# Tuning an antibody against Brevibacillus glutaredoxin

The target is a Brevibacillus glutaredoxin, from a family of small redox proteins. Its site combines helical residues (D39, F42, Q43, A45, I46) with loops (Q10 to C13, I35 to K37, A50 to T53).

Target sequence: MANTVIIYTQTTCGPCQEEKMWLTSQQVAFEDRDIRKNDAYFQEAISLGASMTPVTLIKKEDGEDIIIHGFDKEALKEALSL

Starting antibody Fv: VH: QVQLQESGPGLVAPSQSLSITCTVSGFSLSSSIMNWVRQPPGKGLEWLGMILSDGVIFYNSALKSRLSISKDNSKSQVFLKMNSLHTDDTARYYCARLVNMDLAYWGQGTTLTVSS VL: DIVLTQSPASLSASVGETVTITCRASGNIYKNLAWYQQKQGKSPQLLVYYADNLEDGVPSRFSGSGSGTQYSLKINSLQPEDFGSYYCQHQNLTRATFGGGTKLEIK

A model of the two together, with the target as the first chain:
């Protein structure tokens, strides 16, 4: 069972950096999609309902995708069973 | 070469409606994010809204009830419509293309005067 | 919504002088701030993106700086072509906002 974790970020976004550091400390692999460097990532983040970064998309193999807005440690723990 | 060209009616009476067209070339509108910005005479820039490549639209909240943005990818055109015009809507209207979260390409703008 | 307060509203300076224009945000905007130049009768042009990166083709006498809520545009050794209006702009994902502008006039 492999969840795919994608985080939509901006380079100097403080909460984005905090989330990435926390995910790393929990040994969770993730793909960092910088929305300023790729207009497709910008549009993807907006399509997920984002008005700010970070936005975390967790793709479950056998469930619906989970979208987490902002660095929400409790929501991340729940979605990732940590 | 990227080009954006606005065209509109020039002069419109109060309470009527505005329609401005932005015609683009040198890039694919179907993969681009387009914005509308206006500038009243002698005043600053005011963002009006944007339309994403897939057609999703966001508006300036203060003007949302009067604005409509749309596009036609096959004609390479973006449209701005505004209802219930006031003399305060007198401005130069620009379309602009967003690249890497910044308004990198701008048209020349077209002037709208709202006057009886 | 973020409000951008730009100062000064107008500024007179001579060719060769150095000027600084400031933009204060009502909340942390995490360097998501751009600077635009508008010469008389022309459309705006992007100068600086992401607070401190020069757009290609912009002379090195321009520089942006700042973080958090405080941002600045500095123009070293003013040239005749630098006179005009300057705007800061912030983009969140779904909305944009401009500062009130600074008119830079020749003394």

All structures and binding changes here come from computer prediction rather than experiment. Numbering is sequential along each chain. Antibody residues are marked heavy or light; all others are the target's. Each round modifies the reference, the best design so far.

## Round 1

Q: Heavy N100, in CDR-H3, hydrogen-bonds through its backbone to R36 and D39. What does heavy N100->H do?

A: Predicted binding is about the same, so the reference stays. Histidine keeps those bonds, packs against R36 and bonds to its backbone, without evident benefit.

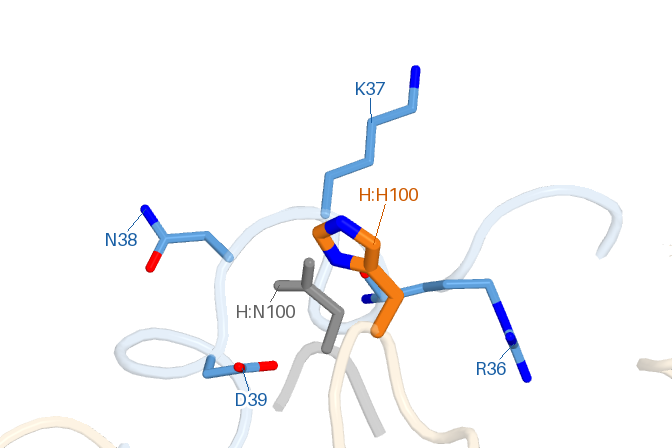
Heavy N100->H near R36, K37, N38 and D39, with the old side chain gray, the new one orange and target residues blue. Dashes in these pictures mark polar contacts in a single prediction; the discussion ignores those that don't recur across predictions.

## Round 2

Q: Heavy D54, in CDR-H2, grazes Q43 and S47. How does heavy D54->S fare?

A: No real change is predicted, and the reference stands. Serine only brushes Q43, suggesting that this peripheral charge contributes little.

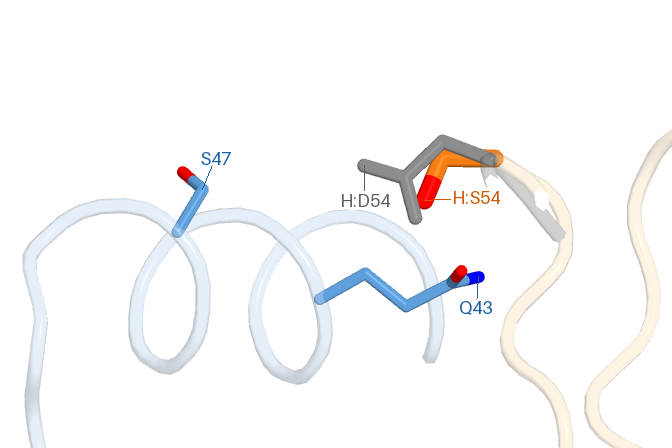
Heavy D54->S beside Q43 and S47.

## Round 3

Q: In CDR-H3, heavy L98 rests on F42, and heavy M101 on Q10, I35, R36 and F42. What follows from heavy L98->Y/M101->E?

A: The pair is predicted to impair binding and is dropped. No reliable pose emerges. Either extra bulk or a charge against nonpolar surface could be responsible.

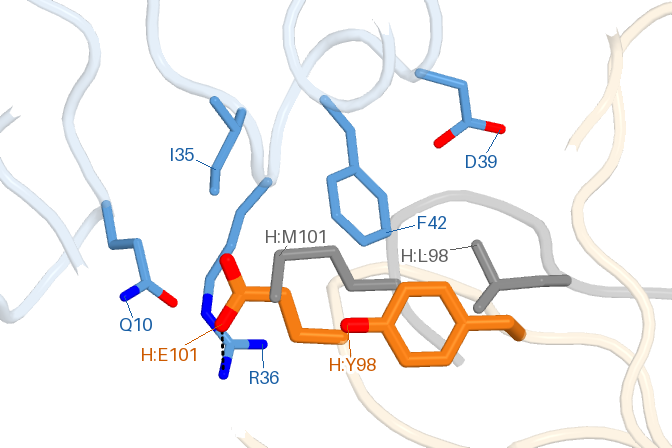
Heavy L98->Y/M101->E with Q10, I35, R36, D39 and F42.

## Round 4

Q: Heavy M50, in CDR-H2, skims F42 and I46. Light L93, in CDR-L3, nestles among I35, F42, I46, A50, S51 and M52. What about heavy M50->L/light L93->I?

A: This variant is expected to be a weaker binder and is discarded. Its placement is uncertain. Both substitutions remain hydrophobic, so shape may matter, though neither is tested alone.

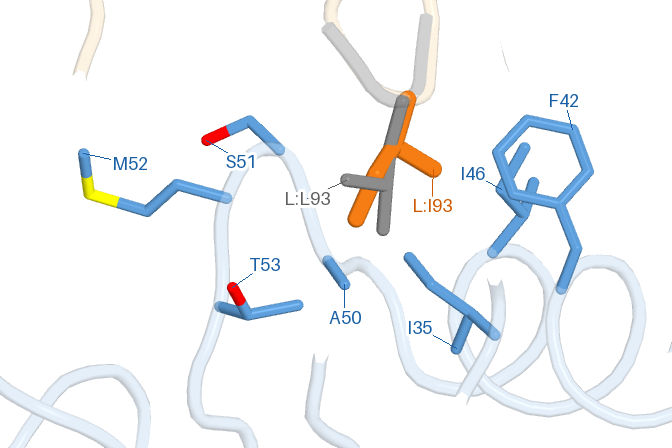
Light L93->I among I35, F42, I46 and A50 to T53.

## Round 5

Q: Light N92, in CDR-L3, has slight contact with S51. Does light N92->H matter?

A: Predicted binding holds level, as does the reference. Histidine grazes F42 instead, apparently trading one marginal contact for another.

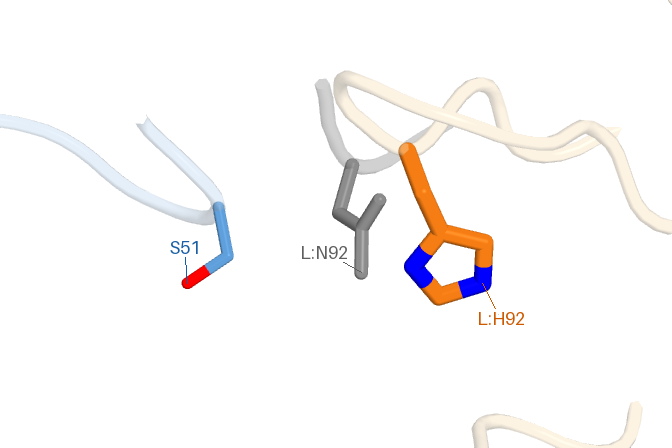
Light N92->H beside S51.

## Round 6

Q: Heavy D102, in CDR-H3, forms a salt bridge with R36. What comes of heavy D102->W?

A: It brings a predicted loss and is not kept. The pose is unresolved, but bulky, neutral tryptophan cannot supply the charge pairing, a likely cause.

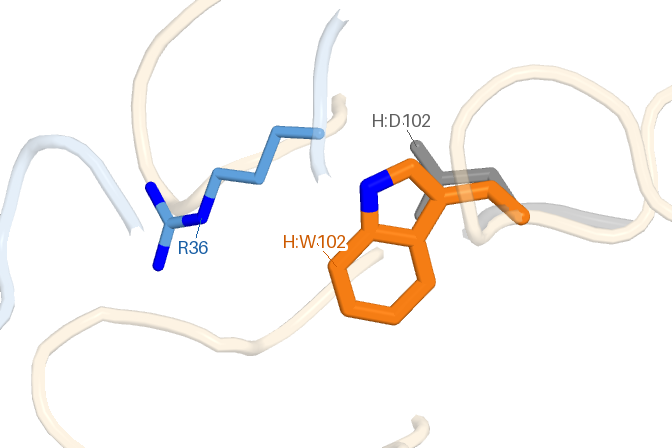
Heavy D102->W beside R36.

## Round 7

Q: Light Y30, in CDR-L1, makes a backbone hydrogen bond to T12. Light Y50, in CDR-L2, bonds to T11 and T12 and packs on both and on R36. What does light Y30->R/Y50->F do?

A: Binding is predicted to be similar, leaving the reference in place. Arginine lies against M52 and phenylalanine against T12 and R36. The lost hydrogen bonds seem dispensable, unless the new packing compensates.

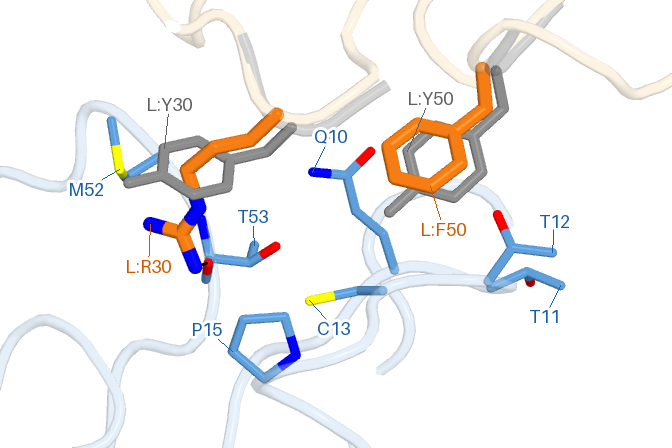
Light Y30->R/Y50->F with Q10 to C13, P15, M52 and T53, the old binder laid onto the new pose.

## Round 8

Q: Heavy I33, in CDR-H1, packs against F42. How does heavy I33->T fare?

A: Threonine is predicted to impair binding and is set aside. No dependable pose results; a smaller, more polar side chain probably covers the aromatic ring less well.

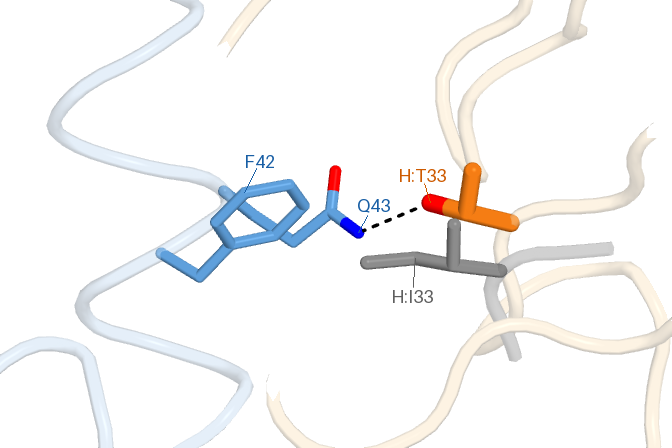
Heavy I33->T near F42 and Q43.

## Round 9

Q: Light K31, in CDR-L1, leans on T12. What happens with light K31->G?

A: The prediction hardly moves, and the reference is retained. Glycine makes no consistent contact, so the lysine's packing appears to be worth little.

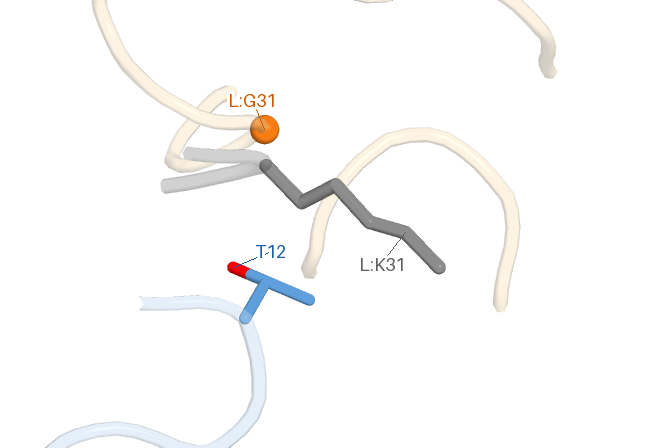
Light K31->G beside T12.

## Round 10

Q: In CDR-H2, heavy S53 bonds to Q43 through backbone and side chain, while heavy D54 grazes Q43 and S47. What about heavy S53->D/D54->L?

A: A predicted loss rules the pair out, and its pose is unclear. Disturbing the Q43 bonds is plausible, since heavy position 54 tolerates serine, but leucine there could also be the cause.

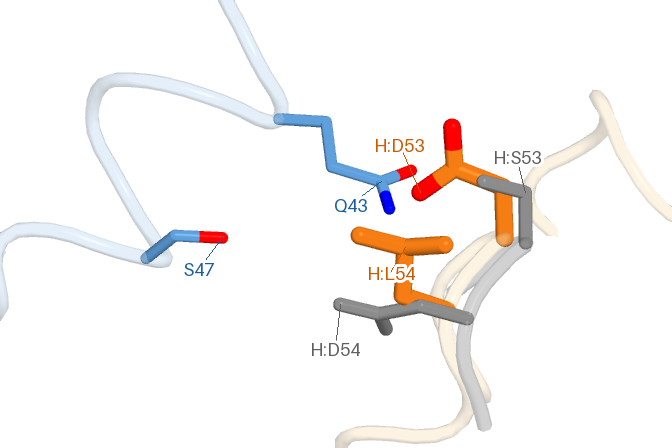
Heavy S53->D/D54->L near Q43 and S47, the variant laid onto the earlier design's pose.

## Round 11

Q: Light L93 sits among I35, F42, I46, A50, S51 and M52. What does light L93->F do?

A: The variant is expected to be a much stronger binder and becomes the reference. Phenylalanine keeps most of these neighbors, exchanging I46 for A45. Light Y50 also reaches C13, and light N53 bonds to T12. The larger ring probably fills this mostly nonpolar pocket better.

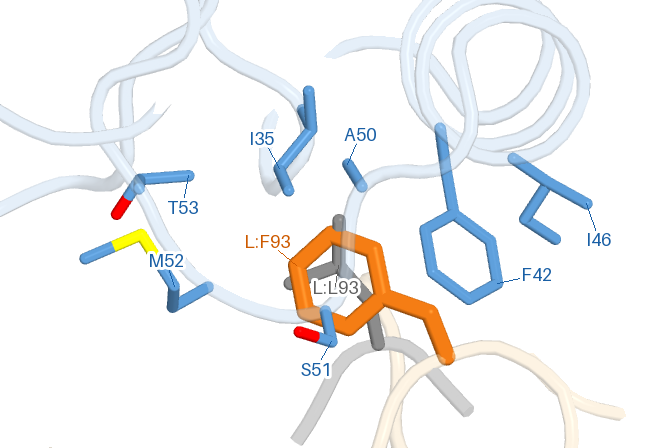
Light L93->F among I35, F42, I46 and A50 to T53.

## Round 12

Q: Light F93 contacts I35, F42, A45, A50, S51 and M52. What follows from light F93->A?

A: The predicted loss is large, so phenylalanine stays. No trustworthy pose is found; a methyl group presumably leaves the pocket mostly empty.

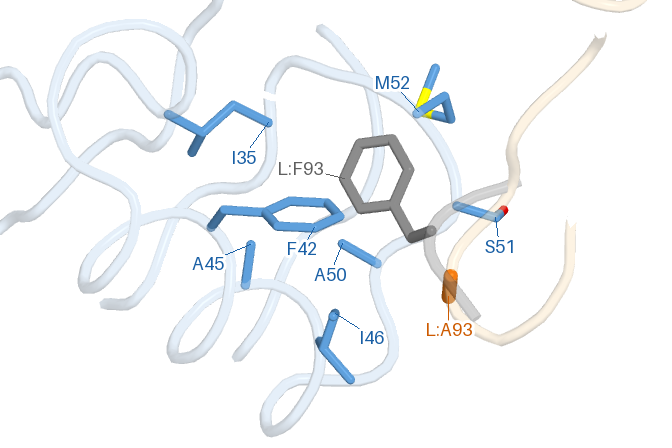
Light F93->A with I35, F42, A45, I46 and A50 to M52, the variant laid onto the earlier design's pose.

## Round 13

Q: Heavy I33 now touches both F42 and Q43. How does heavy I33->Q fare?

A: It is predicted to impair binding severely and is dropped. The pose is uncertain, but as with threonine, polarity beside F42 is a likely problem.

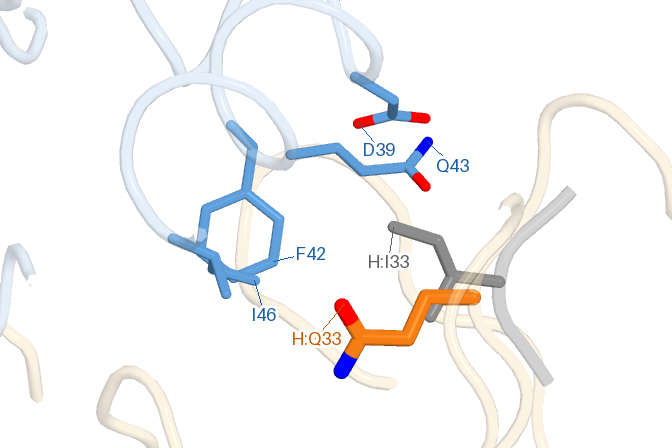
Heavy I33->Q with D39, F42, Q43 and I46, the variant laid onto the earlier design's pose.

## Round 14

Q: Heavy F58, in CDR-H2, rests on I46, and light F93 occupies the pocket between I35, F42 and M52. What about heavy F58->D/light F93->L?

A: A far weaker binder is expected, and the reference stands. No convincing pose emerges. Undoing round 11 could explain this alone, so the cost of aspartate near I46 is unknown.

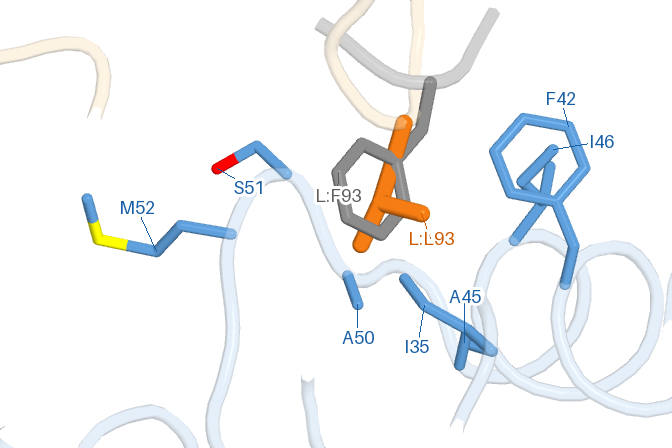
Light F93->L with I35, F42, A45, I46 and A50 to M52.

## Round 15

Q: Heavy I33 packs on F42 and Q43. Heavy N100 makes backbone bonds to R36 and D39 and touches R36. What comes of heavy I33->M/N100->H?

A: The pair gives a predicted gain and becomes the reference. Methionine extends its packing to D39, while histidine adds a bond to the R36 backbone. Histidine alone is neutral in round 1, hinting that methionine's nonpolar reach helps, but that background differs and methionine is never tested alone.

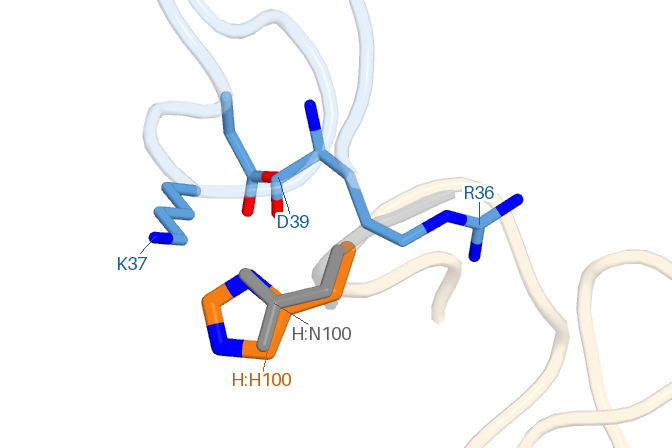
Heavy N100->H near R36, K37 and D39.

## Round 16

Q: Light T94, in CDR-L3, packs against I46. What does light T94->S do?

A: Serine is predicted to improve binding and is carried forward. It only brushes I46, while light Q91 gains contact with F42 and light F93 settles against A45. Losing a methyl may let the loop seat better, though the contacts leave this open.

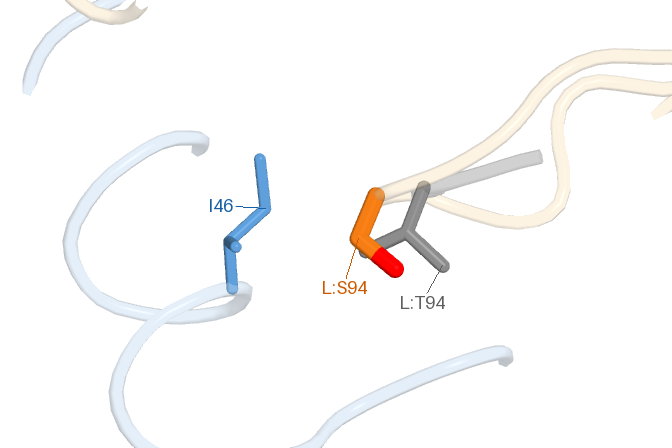
Light T94->S beside I46.

## Round 17

Q: Light Y50 now lies against Q10 and C13. How does light Y50->W fare?

A: A large predicted loss follows, so tyrosine stays. Tryptophan packs on R36 instead. Light Y30 and light K31 engage T12 and light N32 bonds to R36, but three contacts vanish: heavy L98 with F42, light Y30 with M52, and light Y49 with R36. The double ring may be too bulky, shifting the interface.

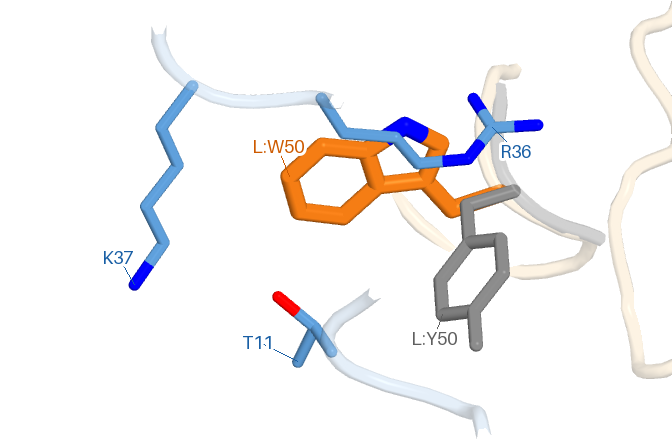
Light Y50->W with T11, R36 and K37, the old binder laid onto the new pose.

## Round 18

Q: Light N32, in CDR-L1, hydrogen-bonds to Q10. What happens with light N32->T?

A: The variant is expected to be a much weaker binder and is not kept. Threonine scarcely reaches Q10, and light Y50 replaces light Y49 against R36. The shorter side chain probably cannot reproduce the amide's bond.

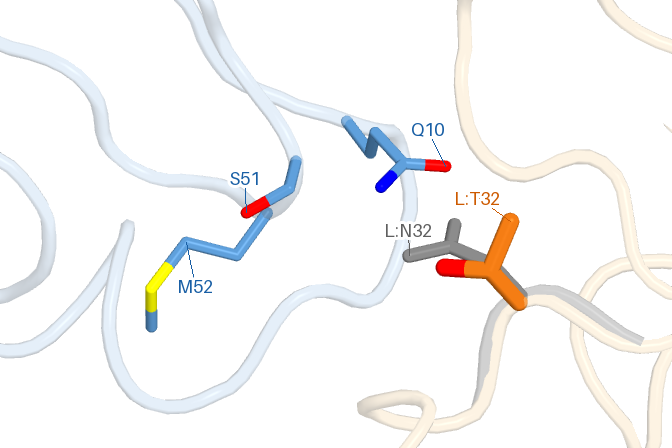
Light N32->T with Q10, S51 and M52.

## The resulting design

The best design, from round 16, carries heavy I33->M/N100->H and light L93->F/T94->S. It is expected to be a much stronger binder than the start, and its interface is confidently modelled.

Final sequence: VH: QVQLQESGPGLVAPSQSLSITCTVSGFSLSSSMMNWVRQPPGKGLEWLGMILSDGVIFYNSALKSRLSISKDNSKSQVFLKMNSLHTDDTARYYCARLVHMDLAYWGQGTTLTVSS VL: DIVLTQSPASLSASVGETVTITCRASGNIYKNLAWYQQKQGKSPQLLVYYADNLEDGVPSRFSGSGSGTQYSLKINSLQPEDFGSYYCQHQNFSRATFGGGTKLEIK

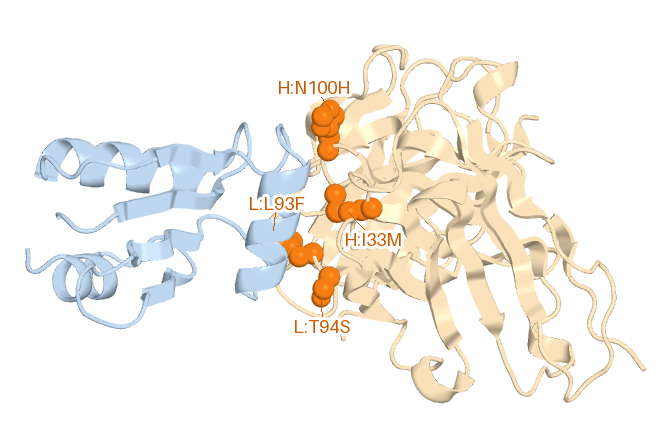
The final complex, target pale blue and binder pale orange, with side chains that differ from the start as orange spheres.

## What this target wants

The predictions favor hydrophobic packing around F42. Above all, they favor phenylalanine at light 93, in the pocket between I35, F42, A45 and A50 to M52, with serine next door at light 94. Heavy 33 suits methionine or isoleucine. Heavy L98, M101 and F58 complete the nonpolar surface, although their individual contributions are not isolated.

Around that core, the predictions favor specific polar partners: light N32 for Q10, heavy D102 for R36 and probably heavy S53 for Q43. Heavy 100 bonds to R36 and D39 through its backbone and accepts asparagine or histidine. Light Y50 covers Q10 and C13, while heavy 54, light 31 and light 92 appear more forgiving.

The changes to avoid, by these predictions, are shrinking light 93, putting polar side chains at heavy 33, shortening light 32 to threonine, and placing tryptophan at light 50 or heavy 102.